# Shaping a minibinder for PaaJ, one variant at a time

The starting design is a minibinder of 71 residues arranged in three helices. Modeling finds no reliable way for it to sit on its target, the phenylacetate-CoA oxygenase subunit PaaJ from the Terrabacteria group (the sequence shown may be a single domain).

Target sequence: MGEEDVYRVLEQVHDPEIRAVNIVDLGMVWDVKASDHVVHVTLIPTFVGCSAQTIIQRVAESRLAAAFPDVRVAVDLNLSGSWHTDRISERGREALKQSGIAPPGKDLGDVACPFCGSRDAAMENLFASTSCRSLYYCRACHNPFEAFKPL

Starting design: DEELEELKREFEEFFLELFLENIRNGGKISFQEIKREIYRKFYDKYPDYIDEIFELENKYREFWYEWYLNQ

This is the structural model for those sequences.
């Protein structure tokens, strides 16, 4: 059992809020150590304090344990590392766009609507309860959308 | 506050309708899409209660997460 087998399982673990995107494509997998007896995965949260991290950790542990029943599985969070939007794969960016989420621009005013591509959008709110994303309204297509906050 | 109680009732009815429709259709609607429907339904109607809408959204996100973990 090698690292590729672990990644195939992790690709089936999806963000609980944005179900089209998996955690590998979100760039949340920091490190994988695999042997015949042990799997140790380290995940990095997209922002410190995002509420989904514990859920993702538990689902990843459950899926890995089911896939490798005779192997000791541990999934930890790396809280000292830095997640950045460059870690999102091209598949991840496409899945996010299909879900109405744009990657961040250089600042909060530099976003493109994921539905129509227009940059004519206004920030409606910087939601602390929405965790790592801000809410925008597209003036061109009249859809609300979210974008990742600048780091 | 009579308007706040109306908001709470409308929010619960709206969320449950969306949640049950999602279940009938195979659970394909994400909470991300539900958040857009919440924006469309409530932000203009209750502009003085945005913080309360956030609290309701978070309450029902936790309900949705519990459902997600148990499927």
């Amino acid at each position: 059992m090698g690292e590729e087998d672990v990644y195939r399982v992790l690709e089936q673990v999806h963000d609980p809020e944005i179900r089209a995107v998996n955690i590998v494509d979100l760039g949340m997998v920091w490190d994988v150590k695999a042997s015949d007896h042990v799997v140790h995965v380290t995940l990095i949260p997209t922002f410190v304090g995002c509420s989904a991290q514990t859920i993702i950790q538990r689902v990843a542990e459950s899926r890995l344990a089911a896939a490798f029943p005779d192997v000791r599985v541990a999934v930890d969070l790396n809280l000292s590392g830095s997640w950045h939007t460059d870690r999102i794969s091209e598949r991840g960016r496409e899945a996010l766009k299909q879900s109405g989420i744009a990657p961040p621009g250089k600042d909060l005013g530099d976003v493109a609507c994921p539905f129509c591509g227009s940059r004519d959008a206004a920030m409606e709110n910087l939601f602390a309860s929405t965790s790592c994303r801000s809410l925008y309204y597209c003036r061109a297509c009249h859809n609300p959308f979210e974008a990742f906050k600048p780091l | 506050d009579e308007e706040l109680e109306e908001l709470k009732r409308e929010f619960e009815e709206f969320f449950l309708e969306l949640f049950l429709e999602n279940i009938r259709n195979g659970g394909k609607i994400s909470f991300q899409e539900i958040k857009r429907e919440i924006y469309r339904k409530f932000y203009d109607k209750y502009p003085d209660y945005i913080d309360e809408i956030f609290e309701l959204e978070n309450k029902y996100r936790e309900f949705w997460y519990e459902w997600y973990l148990n499927q």

All structures here are computed, and the binding effects estimated from them have not been tested by experiment. Each variant is built on and compared with the best design so far, called the template. Changes are always in the binder, and residues of PaaJ are marked as the target's.

## 1. F31→L

F31 lies in helix 2, with no dependable contacts while the design lacks a settled position. What happens when its aromatic ring gives way to leucine?

Result: The variant is predicted to bind worse and is dropped. It too has no reliable placement, so contacts cannot explain the difference.

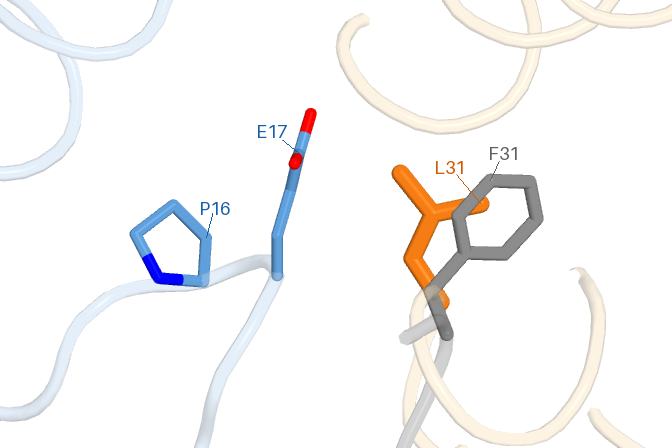
F31→L near target P16 and E17, with the old side chain in gray, the new one in orange and target residues in blue. These views use one predicted model apiece and draw its polar contacts as dashes; a bond that most other predictions lack is treated as absent in the text.

## 2. Y39→M

Y39, further along helix 2, likewise has no established partner. How does a flexible methionine compare with tyrosine?

Result: The change is predicted to be deleterious, and the starting design remains the template. The binder's position is still uncertain, leaving no interface from which to read a cause.

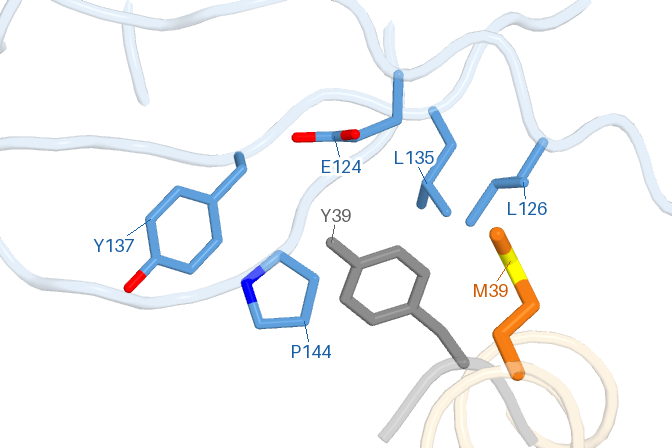
Y39→M with target E124, L126, L135, Y137 and P144.

## 3. P47→R

P47 sits at the end of helix 2, also without known contacts. What does a long, positively charged arginine do in place of proline?

Result: This is a better predicted binder, and it becomes the template. R47 makes no consistent contact with the target in this model. Removing proline's backbone constraint or adding a positive charge may help, but the contacts do not say which.

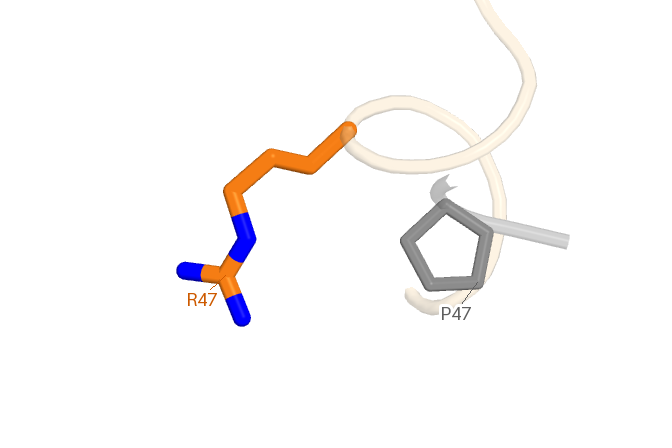
P47→R, with no target residue near enough to be drawn.

## 4. G27→Y

G27, in the loop before helix 2, hydrogen-bonds to target R19 through its backbone. What follows from placing a bulky tyrosine here?

Result: Predicted binding is worse, so G27 stays. Y27 has no lasting hold on the target. Elsewhere, binder Q32, Y43 and I50 gain packing, while Y39 leaves target L135 and P144 and R40 loses its hydrogen bond to target N143. Glycine may allow a loop shape that tyrosine adopts less easily.

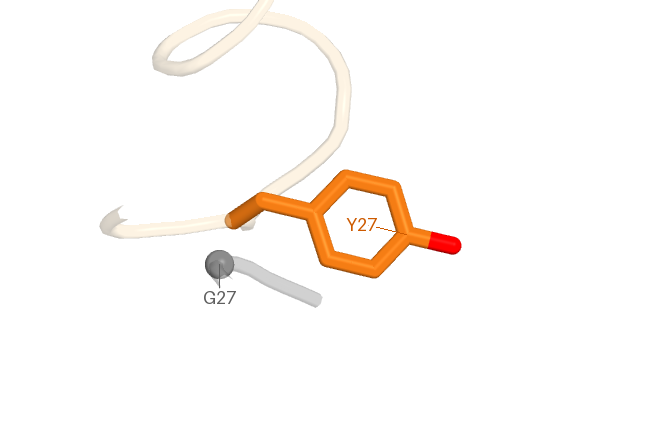
G27→Y, with no target residue within drawing range.

## 5. S30→G/I53→M

S30, in the same loop, hydrogen-bonds to the backbone of target E17. I53 in helix 3 has no regular target partner. How does the design fare with glycine and methionine in their places?

Result: The pair is predicted to be beneficial, and both changes enter the template. G30 only grazes target E17 and R19, and M53 makes no stable contact. Binder R36 gains a hydrogen bond to the backbone of target Q98 and Y43 meets target P144, while Y39, R40 and I50 lose some packing. The binder may be settling differently, but neither change can be credited alone.

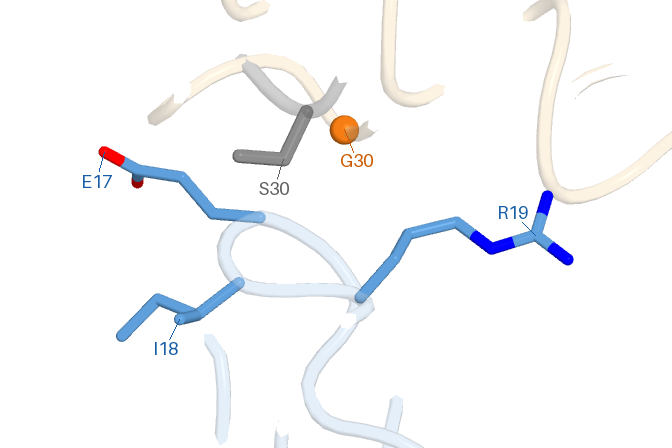
S30→G beside target E17, I18 and R19.

## 6. F31→L

In the current template, F31 rests against target E17, and their backbones share a hydrogen bond. How does leucine do in this setting?

Result: The variant is a poorer predicted binder and is set aside. L31 keeps both interactions, and binder Y39 gains contact with target L135, so the contacts offer no clear cause. Since leucine fares worse on both templates, the larger ring may help support the binder's own fold.

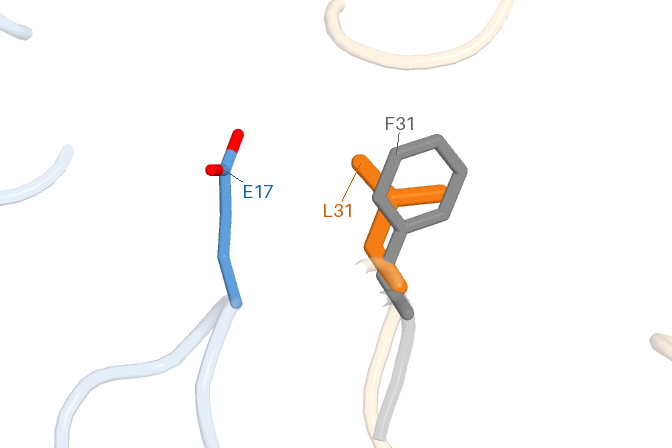
F31→L next to target E17.

## 7. G30→K

G30 lightly brushes target E17 and R19. What is the effect of putting a lysine beside these charged residues?

Result: Lysine is predicted to bind worse, and glycine is retained. K30 hydrogen-bonds to the backbone of target D15 and lies against target P16, E17 and R19, while binder Y65 reaches target S51. However, binder F31 loses its backbone bond to target E17, and R36 its bond to target Q98. The long side chain may gain its contacts by displacing more useful ones.

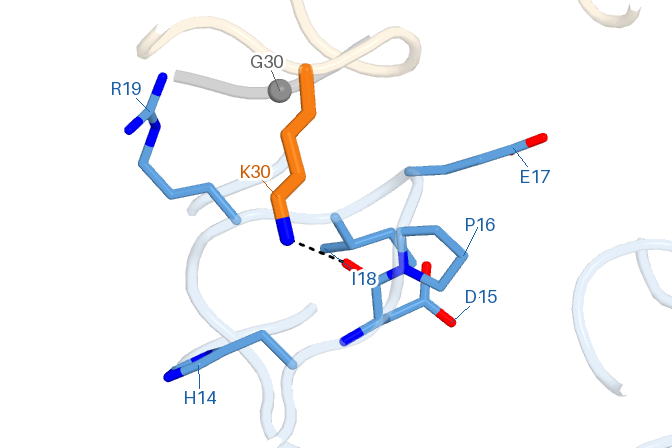
G30→K along the target stretch from H14 to R19.

## 8. R47→K

R47 now forms a salt bridge with E124, on a strand of the target. How does lysine, with the same charge, compare?

Result: The swap is predicted to be deleterious and is not kept. K47 hardly reaches target E124, although binder Y39 gains a hydrogen bond to target E146. Arginine's greater length and broad, forked tip probably make the salt bridge easier to form.

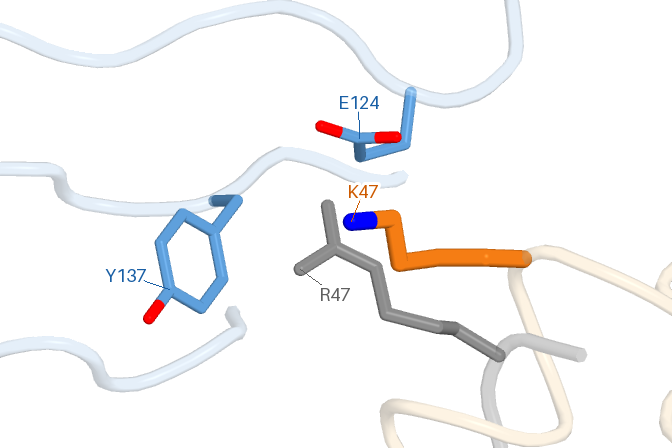
R47→K with target E124 and Y137.

## 9. R61→N

R61 in helix 3 makes a salt bridge with target E17 and a hydrogen bond to target S129. What does a shorter, neutral asparagine do here?

Result: It gives a poorer predicted binder, leaving the template unchanged. N61 has only marginal contact with target E17, and both polar links are gone. Asparagine seems to lack the reach and charge needed to join these two target loops.

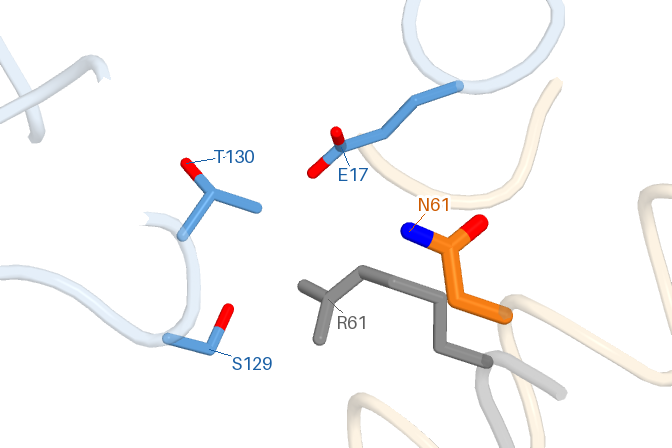
R61→N with target E17, S129 and T130.

## 10. F54→I

F54 in helix 3 lies against target A128, S129 and L135. What happens with a smaller, branched isoleucine?

Result: The variant is predicted to bind better and takes over as the template. I54 contacts target N125 instead, and binder Y39 now reaches target L135, though Q32 loses packing against target S99. The smaller hydrophobic side chain may let the helices fit more comfortably against the target's strands.

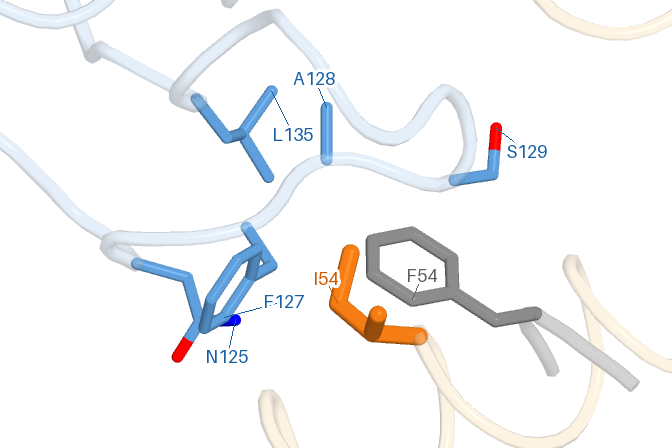
F54→I with target N125, F127, A128, S129 and L135.

## 11. R61→E

R61 lies against target E17 and S129 and keeps its salt bridge to the former. What does reversing its charge do?

Result: The change is predicted to be strongly deleterious, so R61 stays. E61 puts a negative charge close to that of target E17. Binder Q32 gains packing there, but W64 loses it, K35 loses its bond to target S129, and Y43 leaves target L135. Repulsion in place of attraction likely explains why this costs more than asparagine did.

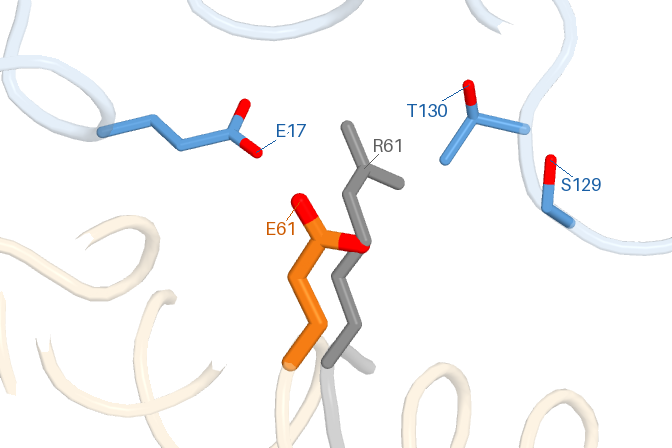
R61→E with target E17, S129 and T130.

## 12. Y65→F

Y65 in helix 3 rests on target E17. What comes of removing its hydroxyl while keeping the ring?

Result: This is a much poorer predicted binder and is discarded. F65 touches target P16, E17 and I55, and binder Q32 and Y43 find new contacts. Meanwhile, binder W64 parts from target E17, Y43 from target L135, and R47 from target Y137. The hydroxyl may help position the ring, but Y65 shows no hydrogen bond to the target, and the contacts do not readily explain so large a loss.

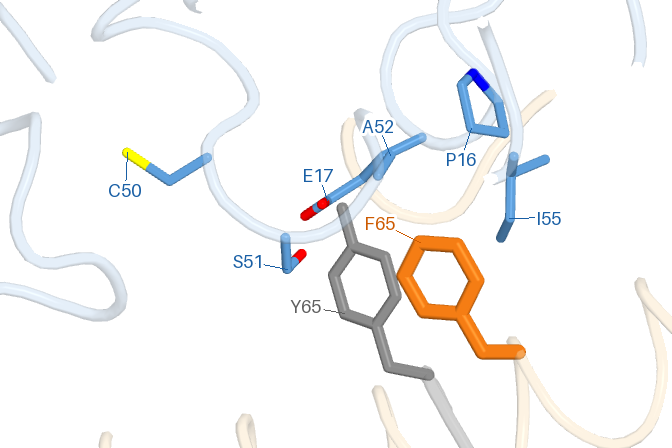
Y65→F with target P16, E17, A52 and I55.

## 13. E33→A/Y43→F

Both positions are in helix 2. E33 just skims target E17, while Y43 hydrogen-bonds to target E124 and lies across target L135, Y137 and P144. How do alanine and phenylalanine fare together?

Result: The pair is predicted to bind worse, and neither is kept. A33 stays at the fringe. F43 retains the packing but can only touch target E124, without a hydrogen bond. Binder I54 gains contact with target S129, while Q32 loses its bond to target R133 and Y39 and R47 lose packing. The missing hydroxyl is a plausible cause, though the alanine may contribute.

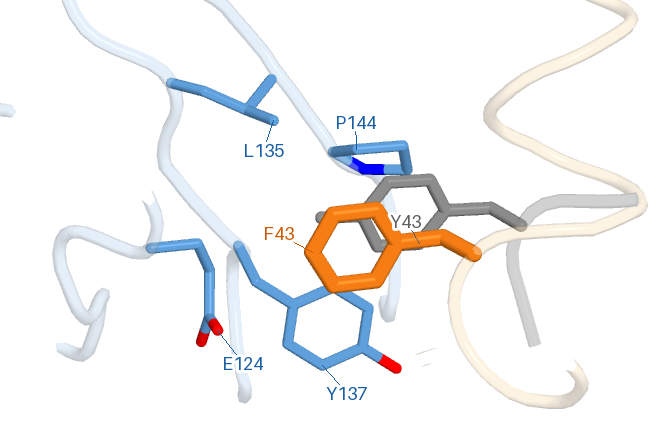
Y43→F with target E124, L135, Y137 and P144.

## 14. Y43→F/E57→L

Y43 bonds to target E124 and covers the hydrophobic patch beside it, while E57 in helix 3 touches target S129. What if both become nonpolar?

Result: Predicted binding is far worse, and the template stands. F43 loses the hydrogen bond and its contact with target L135, while L57 still touches target S129. New contacts from binder Q32, K35 and Y39 do not appear to compensate. Both variants carrying F43 point toward a useful hydroxyl, but neither isolates it, and leucine may also be ill suited beside a polar serine.

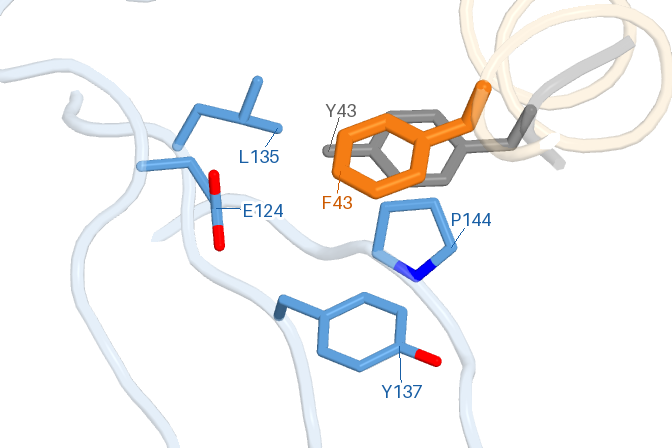
Y43→F among target E124, L135, Y137 and P144.

## 15. R36→K/Y68→S

R36 in helix 2 lies against target S99 and F115 and hydrogen-bonds to the backbone of target P144. Y68, late in helix 3, rests on target P16. What do lysine and serine do in their places?

Result: Together they are predicted to be strongly deleterious and are rejected. K36 keeps the packing but bonds to the backbone of target Q98 instead, and S68 has no consistent contact. Binder R61 and W64 lose packing on target E17 as Q32 gains it. Losing the ring against proline may loosen helix 3, though the two changes cannot be separated.

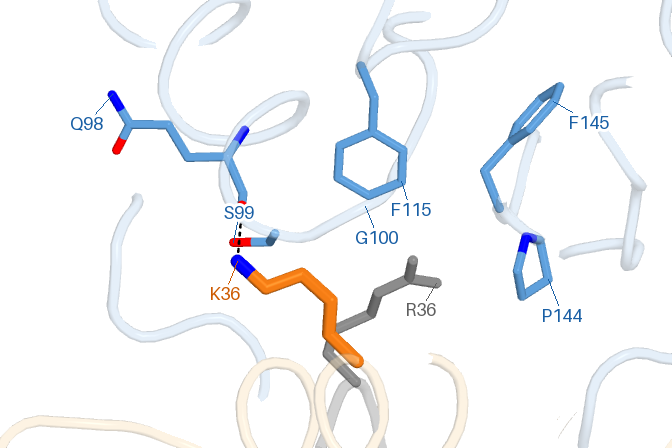
R36→K with target Q98, S99, F115 and P144.

## 16. Q32→M/W64→Y

Q32 in helix 2 hydrogen-bonds to target R133, E146 and the backbones of target E17 and S99, and touches target I18 and I101. W64 in helix 3 covers target P16 and E17. How do methionine and tyrosine compare?

Result: The variant is predicted to bind much worse and is not carried forward. M32 keeps the backbone bond to target E17 and touches target I101 and E146, but loses the other hydrogen bonds. Y64 stays on target P16 and bonds to target R19. Binder G27, F31 and R40 gain hydrogen bonds, while Y43 leaves target L135 and P144. Methionine's inability to replace the glutamine's polar network is a likely cost, though the smaller ring at 64 may share responsibility.

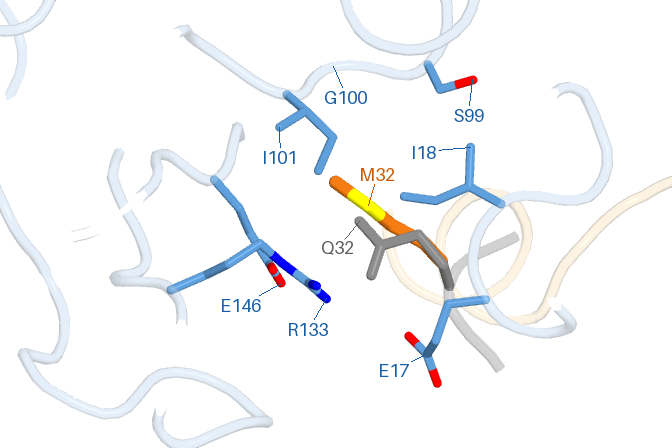
Q32→M with target E17, I18, S99, I101, R133 and E146.

## 17. L16→Y

Binder L16, in helix 1, has no regular contact with the target. What does tyrosine do here?

Result: The change is predicted to be neutral, and the template keeps leucine. Y16 makes no steady contact either, which probably explains why the swap matters so little.

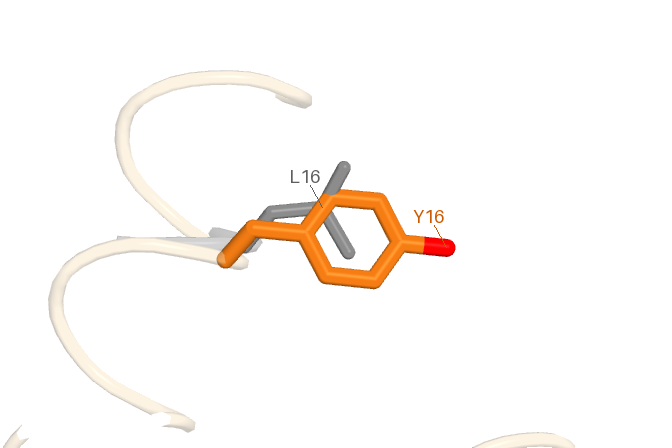
L16→Y, with no target residue close enough to show.

## 18. R47→A

R47 pairs with target E124 in a salt bridge and lies against target Y137. What happens when it is shortened to alanine?

Result: Alanine gives a far poorer predicted binder, so arginine remains. The variant can no longer be placed reliably on the target. Taken with the lysine result, this suggests that arginine's charge and reach anchor this end of the interface.

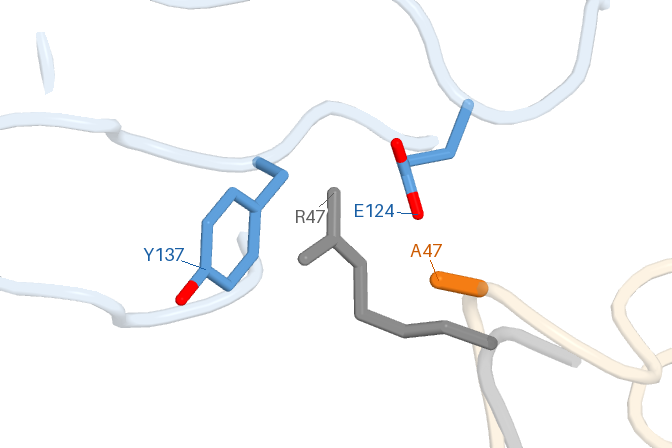
R47→A laid onto the template's pose, with target E124 and Y137.

## 19. E57→D

E57 touches target S129. What is the effect of keeping its charge on a shorter side chain?

Result: Aspartate is predicted to bind worse and is not adopted. D57 keeps the contact and adds a hydrogen bond to target S129, but sits near the like charge of target E146. Binder E33 and R40 gain hydrogen bonds, while Y43 leaves target L135. Repulsion, perhaps with aspartate's weaker preference for helices, may outweigh the new bonds.

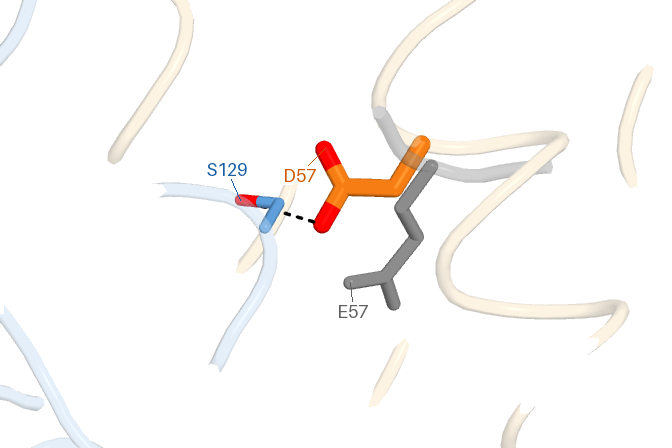
E57→D beside target S129.

## The best design

The best design is the template from variant 10, carrying S30→G/P47→R/I53→M/F54→I. It is predicted to bind far better than the starting design, and its modeled interface, built mainly from helices 2 and 3, is well defined.

Final design: DEELEELKREFEEFFLELFLENIRNGGKIGFQEIKREIYRKFYDKYRDYIDEMIELENKYREFWYEWYLNQ

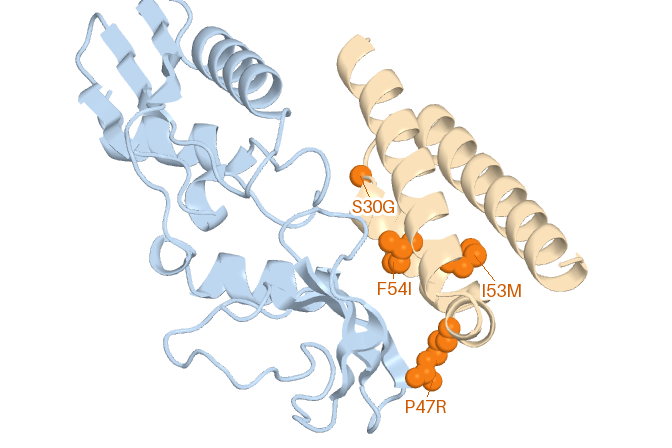
The whole final complex, with the target in pale blue, the binder in pale orange and the side chains that differ from the start as orange spheres.

## What does this target want from a binder?

The predictions favor long, positive side chains facing two target glutamates: binder R47 at target E124, and binder R61 at target E17. Between these anchors, the model has binder Q32 hydrogen-bonding to target S99, R133 and E146, K35 pairing with target E146, and R36 bonding to the backbone of target P144. Glutamine at 32 and arginine at 36 look worth keeping, although each was changed only in a pair.

The target's patch of L135, Y137 and P144 is covered by binder Y39, Y43 and I50, with the Y43 hydroxyl reaching target E124. Nearby, at binder position 54, the predictions prefer isoleucine to phenylalanine. The target's P16–R19 loop takes backbone hydrogen bonds from binder K28, F31 and Q32, and aromatic packing from W64, Y65 and Y68. Single changes support phenylalanine at 31 and tyrosine at 65.

The predictions argue against shortening either arginine anchor, bringing negative charges close to target E17 or E146, stripping hydroxyls from interface tyrosines, and putting large side chains at binder loop positions 27 and 30. Several poorer predicted binders gain contacts, so a new contact appears worthwhile only when it suits its surroundings and leaves the rest of the interface in place.